# Editing a minibinder against a DNA polymerase III chi family protein

The target is a DNA polymerase III subunit chi family protein from Sutterellaceae, or possibly one domain of it.

Target sequence: MIQNIDYDKISVMSDLAFHTGVENRFKYACLAMRKAQRLNMSACVLLETDDELRRFDNMLWAFEPTSFIPHGRPNTPDMQRGGVALSTHAADLPGAELLVLLTHGAPIDTKALMERFPKIIDIVGRDDPELTEGRHRYVAYKRQGIEPTVVKRG

Starting binder: QLIPLTEKGKKFLEEFRKKYPKFKNIADYLETLLESGDMKFVRERVEKIAKNHLKGLIELFEKYFG

Every structure and effect reported here is computed, and none has been measured.

## Candidate 1

The starting binder, our first template (the best design so far), gets D to N at position 28 and I to M at position 49. D28 has no steady target contact, while I49, in the third helix, rests against target W61.

Should these edits be made, predicted recognition of the target will improve, so this becomes the template. N28 stays clear of the target and M49 still meets W61. Elsewhere, binder L2 reaches target R81 and binder K48 hydrogen-bonds to target N58, while binder N25 loses its bond to target Q37. Flexible methionine may fit the tryptophan better, but neither edit is tested alone.

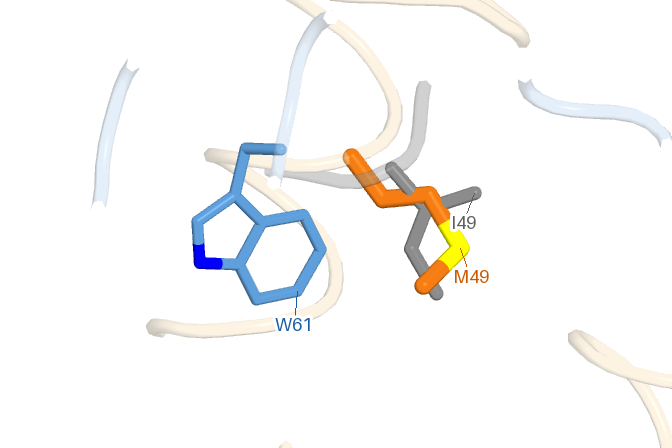
I to M at position 49 beside target W61, with the old side chain gray, the new one orange and the target blue. The close-ups each come from a single predicted structure, whose polar contacts are dashed; the description keeps to bonds found in a majority of the models.

## Candidate 2

The edits are L to F at position 2, M to L at position 49 and N to L at position 52. L2, in the N-terminal loop, lies against target Q80 and R81. M49 contacts target W61, and N52 only grazes W61 and A62.

The short version: likely better binding, and all three edits carry forward. F2 keeps the same partners, and both leucines sit against W61, although binder K48 loses its bond to N58. Leucine suits a helix and offers the indole ring a nonpolar surface, which plausibly contributes.

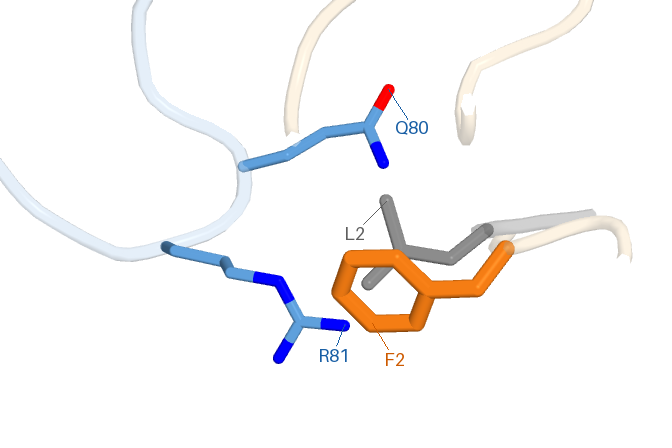
L to F at position 2, with target Q80 and R81.

## Candidate 3

This pairs E to R at position 35 with L to N at position 52. E35, in the second helix, forms a salt bridge with target R81, and L52 leans on target W61.

If these edits were made, binding would probably be compromised, so the template stays. R35 finds no steady partner, while N52 still touches W61. Losing the charge pair and putting a polar amide against the ring could each cost something.

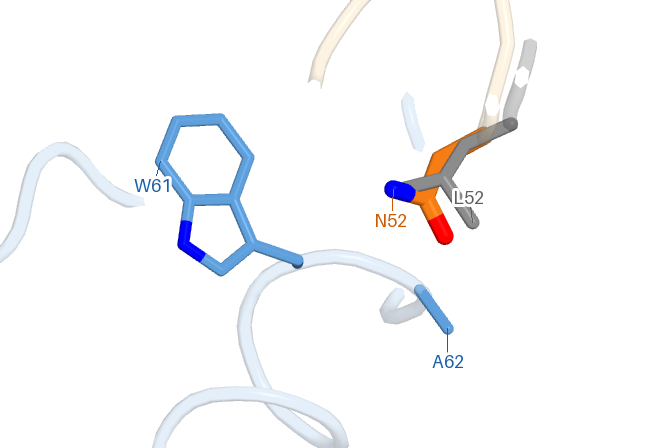
L to N at position 52, with target W61 and A62.

## Candidate 4

Here we have I to R at position 3, F to H at position 41 and L to N at position 52. I3 makes no lasting contact, F41 covers target P77 and D78, and L52 touches target W61.

Adding these edits should make predicted binding weaker, and they are dropped. R3 remains unengaged, H41 keeps both partners and adds a hydrogen bond to D78, and N52 touches W61 and A62. Binder F23, however, loses target P65 and T66. Both setbacks so far include N52, which suggests, without proving, that leucine suits this spot better.

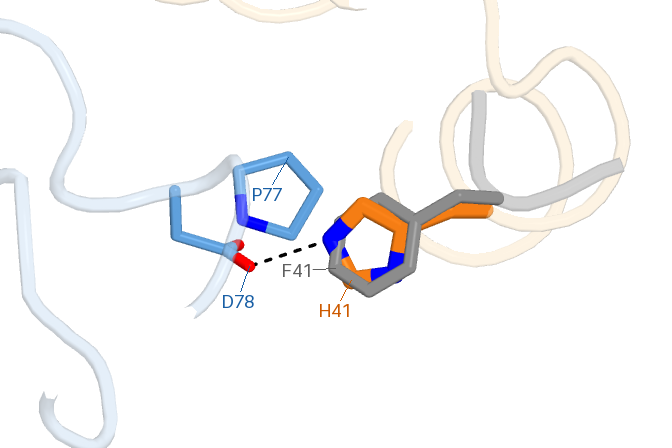
F to H at position 41, with target P77 and D78.

## Candidate 5

Next come E to L at position 35, which pairs with target R81, and L to R at position 49, which sits on target W61.

Should both be made, predicted recognition will deteriorate sharply, so the template stands. The model cannot place this binder with confidence, leaving no new contacts to trust. Removing a salt bridge while pushing a charge into an aromatic patch is a plausible cause.

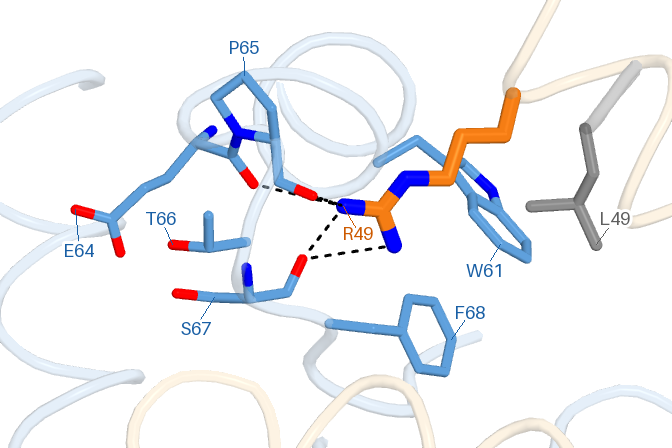
L to R at position 49, with target W61 and the stretch from E64 to F68.

## Candidate 6

The edits are Y to I at position 29 and K to P at position 48. Y29, in the second helix, touches target W61, F68 and D78 and hydrogen-bonds to D78. K48 lies along W61.

In short: likely much worse binding, and neither edit is kept. No reliable binding arrangement emerges. Isoleucine lacks tyrosine's reach and hydroxyl, and proline tends to disrupt a helix, so either could be responsible.

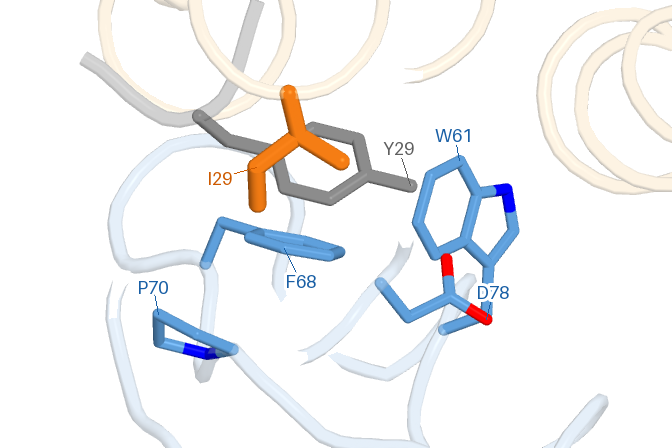
Y to I at position 29, with target W61, F68, P70 and D78.

## Candidate 7

This one has N to R at position 25 and K to M at position 48. N25 touches target F68 and hydrogen-bonds to its backbone, while K48 contacts target W61.

With these edits, binding would probably be impaired, so we keep the template. R25 spreads across target Q37, S67 and F68 but lacks the backbone bond. M48 stays on W61, and binder Y29 loses its close fit against target D78. The bulky arginine may disturb the fit, or lysine's charge may be missed.

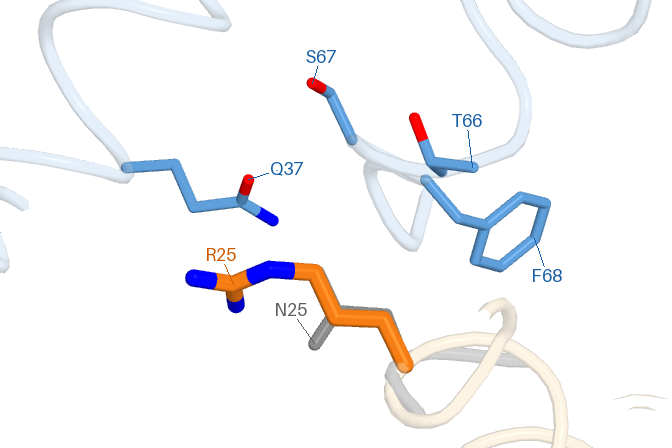
N to R at position 25, with target Q37, T66, S67 and F68.

## Candidate 8

Now take Q to H at position 1 and S to Q at position 36. Q1 hydrogen-bonds through its backbone to target Q80, and S36, in the second helix, touches target P77.

Adding this pair should make predicted binding tighter, and it becomes the template. H1 has no steady contact, whereas Q36 rests against P77 and Q80 and hydrogen-bonds to the P77 backbone. Binder Y29 also picks up target P70. Glutamine's longer reach is the natural explanation, though the edits are not separated.

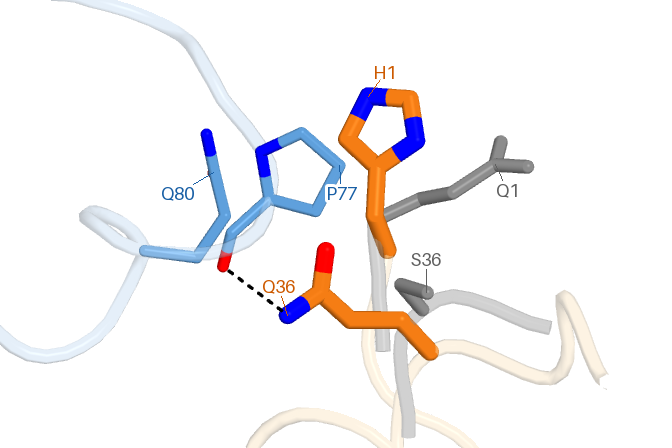
S to Q at position 36 and Q to H at position 1, with target P77 and Q80.

## Candidate 9

The edits are K to L at position 22, a loop residue that skims target T66, and L to Y at position 49, which contacts target W61.

Should they be made, predicted recognition will continue about unaltered, and the template remains. L22 is just as peripheral. Y49 touches target W61, P65 and F68 and hydrogen-bonds to the P65 backbone, while binder K48 forms a salt bridge with target D57. There seems to be room for a ring here, but the added contacts bring no clear gain.

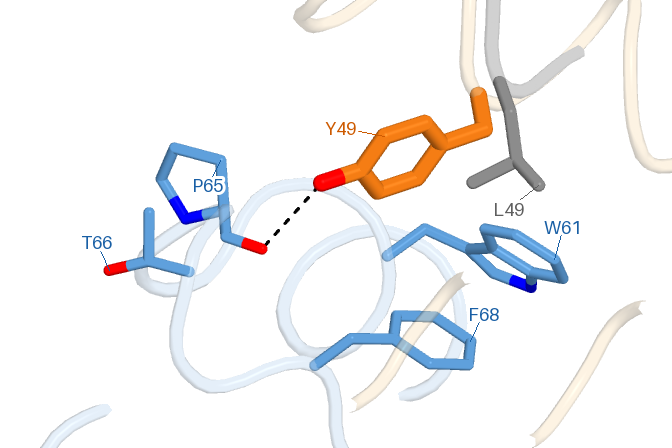
L to Y at position 49, with target W61, P65, T66 and F68.

## Candidate 10

This combines L to I at position 49 with H to Y at position 53. L49 meets target W61. H53, in the third helix, hydrogen-bonds to the W61 backbone and nestles against target A62 and P65.

The short version: likely worse binding, so both are discarded. I49 keeps W61. Y53 retains the backbone bond and P65 but loses A62, and binder Y29 loses target P70. Tyrosine may be too large for this niche, or branched isoleucine may fit less well.

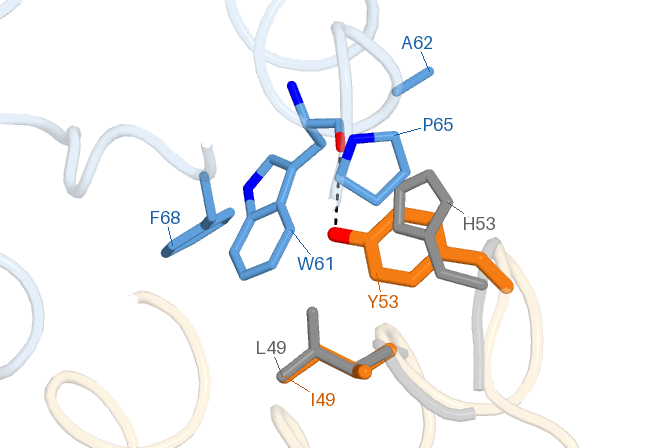
H to Y at position 53 and L to I at position 49, with target W61, A62, P65 and F68.

## Candidate 11

Here the edits are L to R at position 33, E to K at position 35 and K to H at position 48. The old residues contact target P77, R81 and W61, respectively.

If these were made, binding would probably be severely compromised, so nothing carries forward. The predicted complex is too uncertain to read. Added positive charge near R81 and the loss of a nonpolar partner for P77 are reasonable suspects.

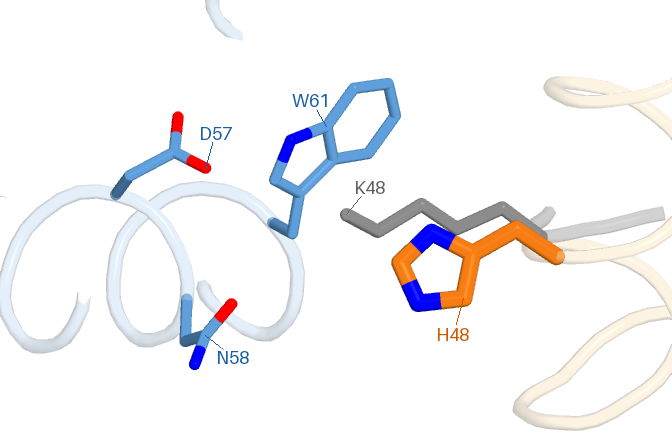
K to H at position 48, overlaid on the template's pose, with target D57, N58 and W61.

## Candidate 12

Consider Q to E at position 36 and K to F at position 48. Q36 touches target P77 and Q80 and bonds to the P77 backbone, while K48 flanks target W61.

These edits should make predicted binding far weaker, and the template is retained. Again the binder has no dependable placement. Glutamate cannot donate a hydrogen bond to a backbone carbonyl as glutamine can, and a rigid ring at 48 might crowd W61.

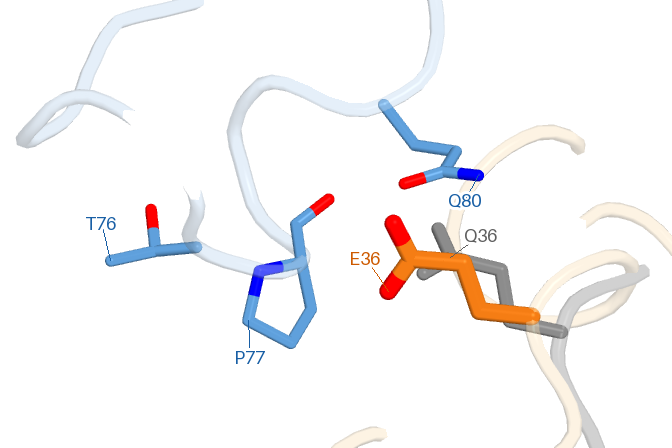
Q to E at position 36, with target T76, P77 and Q80.

## Candidate 13

The edits are E to W at position 35, the partner of target R81, and H to V at position 53, which engages target W61, A62 and P65.

Should both be made, predicted recognition will deteriorate greatly, so neither stays. W35 makes no steady contact, V53 keeps only P65, and binder F2 loses R81. Giving up polar anchors on both helices probably outweighs a new salt bridge from binder K48 to target D57.

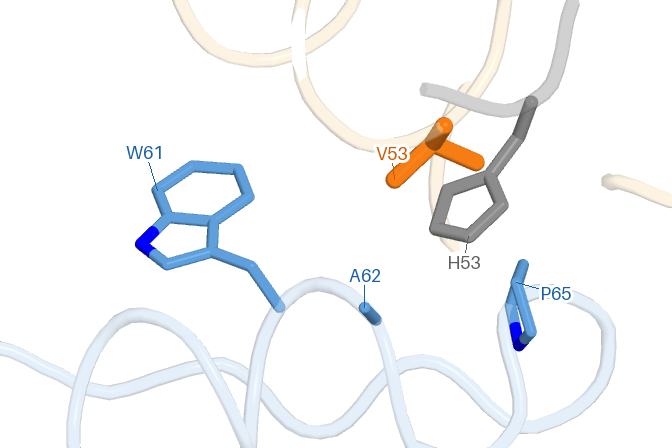
H to V at position 53, with target W61, A62 and P65.

## Candidate 14

This candidate has F to K at position 2 and Q to S at position 36. F2 lies against target Q80 and R81, and Q36 contacts target Q80 and P77, including the proline's backbone.

Briefly: likely much worse binding, leaving the template in place. K2 puts a positive charge near R81, and S36 keeps P77 but loses the hydrogen bond and Q80. Both edits strip contacts from the same patch, so their costs may compound.

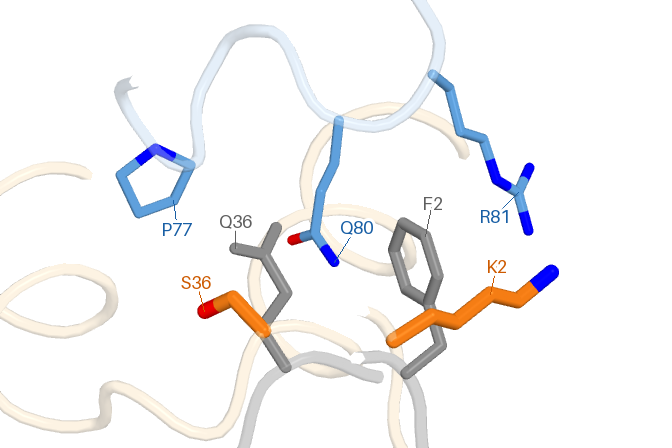
Q to S at position 36 and F to K at position 2, with target P77, Q80 and R81.

## Candidate 15

Next are N to G at position 25 and L to Y at position 49. In this template, N25 touches target F68 and hydrogen-bonds to its backbone and to target Q37. L49 rests on target W61.

If these were made, binding would probably be largely untouched, and the template holds. G25 hardly reaches F68, while Y49 contacts W61 and F68 and again bonds to the target P65 backbone. Either N25's bonds matter little or the tyrosine makes up for them.

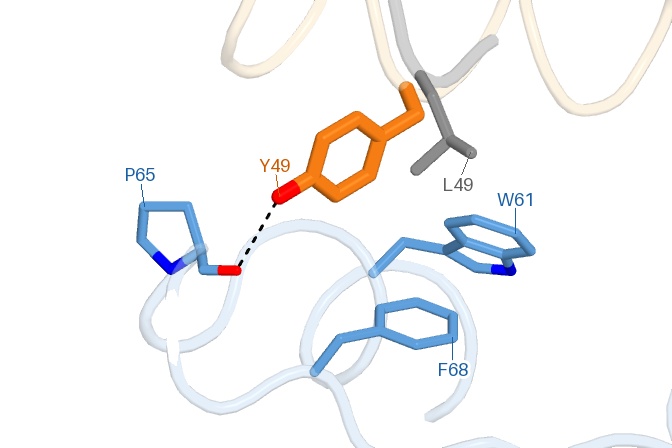
L to Y at position 49, with target W61, P65 and F68.

## Candidate 16

The edits are R to Y at position 45 and H to N at position 53. R45, in the third helix, lies against target W61 and forms a salt bridge with target D78. H53 bonds to the W61 backbone and touches target A62 and P65.

Adding them should make predicted binding much weaker, so they are set aside. The model settles on no trustworthy arrangement. Tyrosine cannot replace arginine's charge, and asparagine may be too short to stand in for histidine.

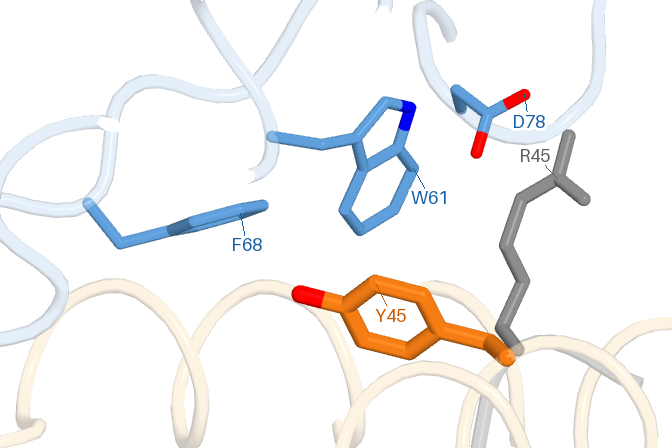
R to Y at position 45, overlaid on the template's pose, with target W61, F68 and D78.

## Candidate 17

This pairs E to R at position 35 with H to N at position 53. E35 bridges to target R81, and H53 sits among target W61, A62 and P65.

Should these edits be made, predicted recognition will fall off steeply, and the template stays. Neither new residue holds a steady contact, and binder F2 loses target Q80 and R81. The same arginine accompanies a smaller drop in candidate 3, on an earlier template, which hints that losing H53 is costly.

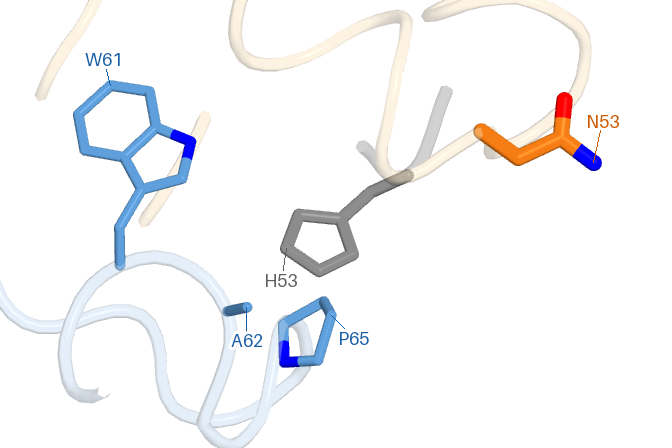
H to N at position 53, with target W61, A62 and P65.

## Candidate 18

The edits are F to R at position 2, which contacts target Q80 and R81, and I to M at position 26, which touches target F68.

The short version: likely no change in binding, so the template is kept. R2 sits near the like-charged R81, while M26 keeps F68 and adds target P65. Methionine may offset a penalty, or the loop may tolerate the charge. Either way, charge at position 2 seems insufficient to explain candidate 14.

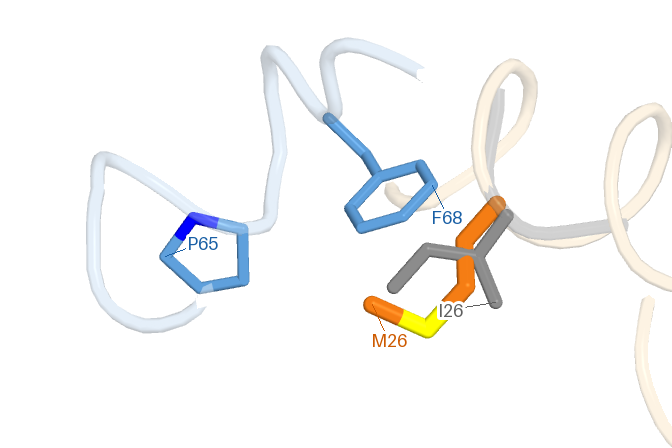
I to M at position 26, with target P65 and F68.

## What the predictions favor

The best design is candidate 8, with a confidently modelled interface and far better predicted binding than the start. It carries H1, F2, N28, Q36, L49 and L52.

Final binder: HFIPLTEKGKKFLEEFRKKYPKFKNIANYLETLLEQGDMKFVRERVEKLAKLHLKGLIELFEKYFG

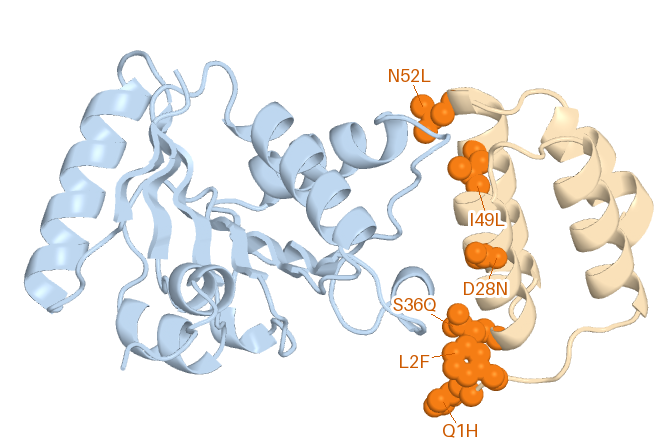
The final complex, with the target pale blue, the binder pale orange and side chains that differ from the start as orange spheres.

Since every candidate combines edits, these preferences are inferences. Around target W61, the predictions favor leucines at binder positions 49 and 52, with tyrosine tolerated at 49, plus the long side chains of R45 and K48. Binder H53 bonds to the W61 backbone while fitting against A62 and P65, and every candidate replacing it scores worse. Binder Y29 spans target W61, F68, P70 and D78, and both it and R45 give D78 a polar partner.

Around target P77, Q80 and R81, they favor nonpolar L33 and F41 against the proline, a hydrogen-bond donor with glutamine's reach at 36, and an acid at 35 facing R81. Every candidate lacking E35 also loses ground. Binder positions 2, 22, 25 and 26 look more forgiving, at least in some combinations.

The predictions argue against positive charge at 33, 35 or 49, a return to asparagine at 52, and proline in the third helix. They also argue against giving up Y29, R45 or K48, or choosing an edit merely because it adds contacts.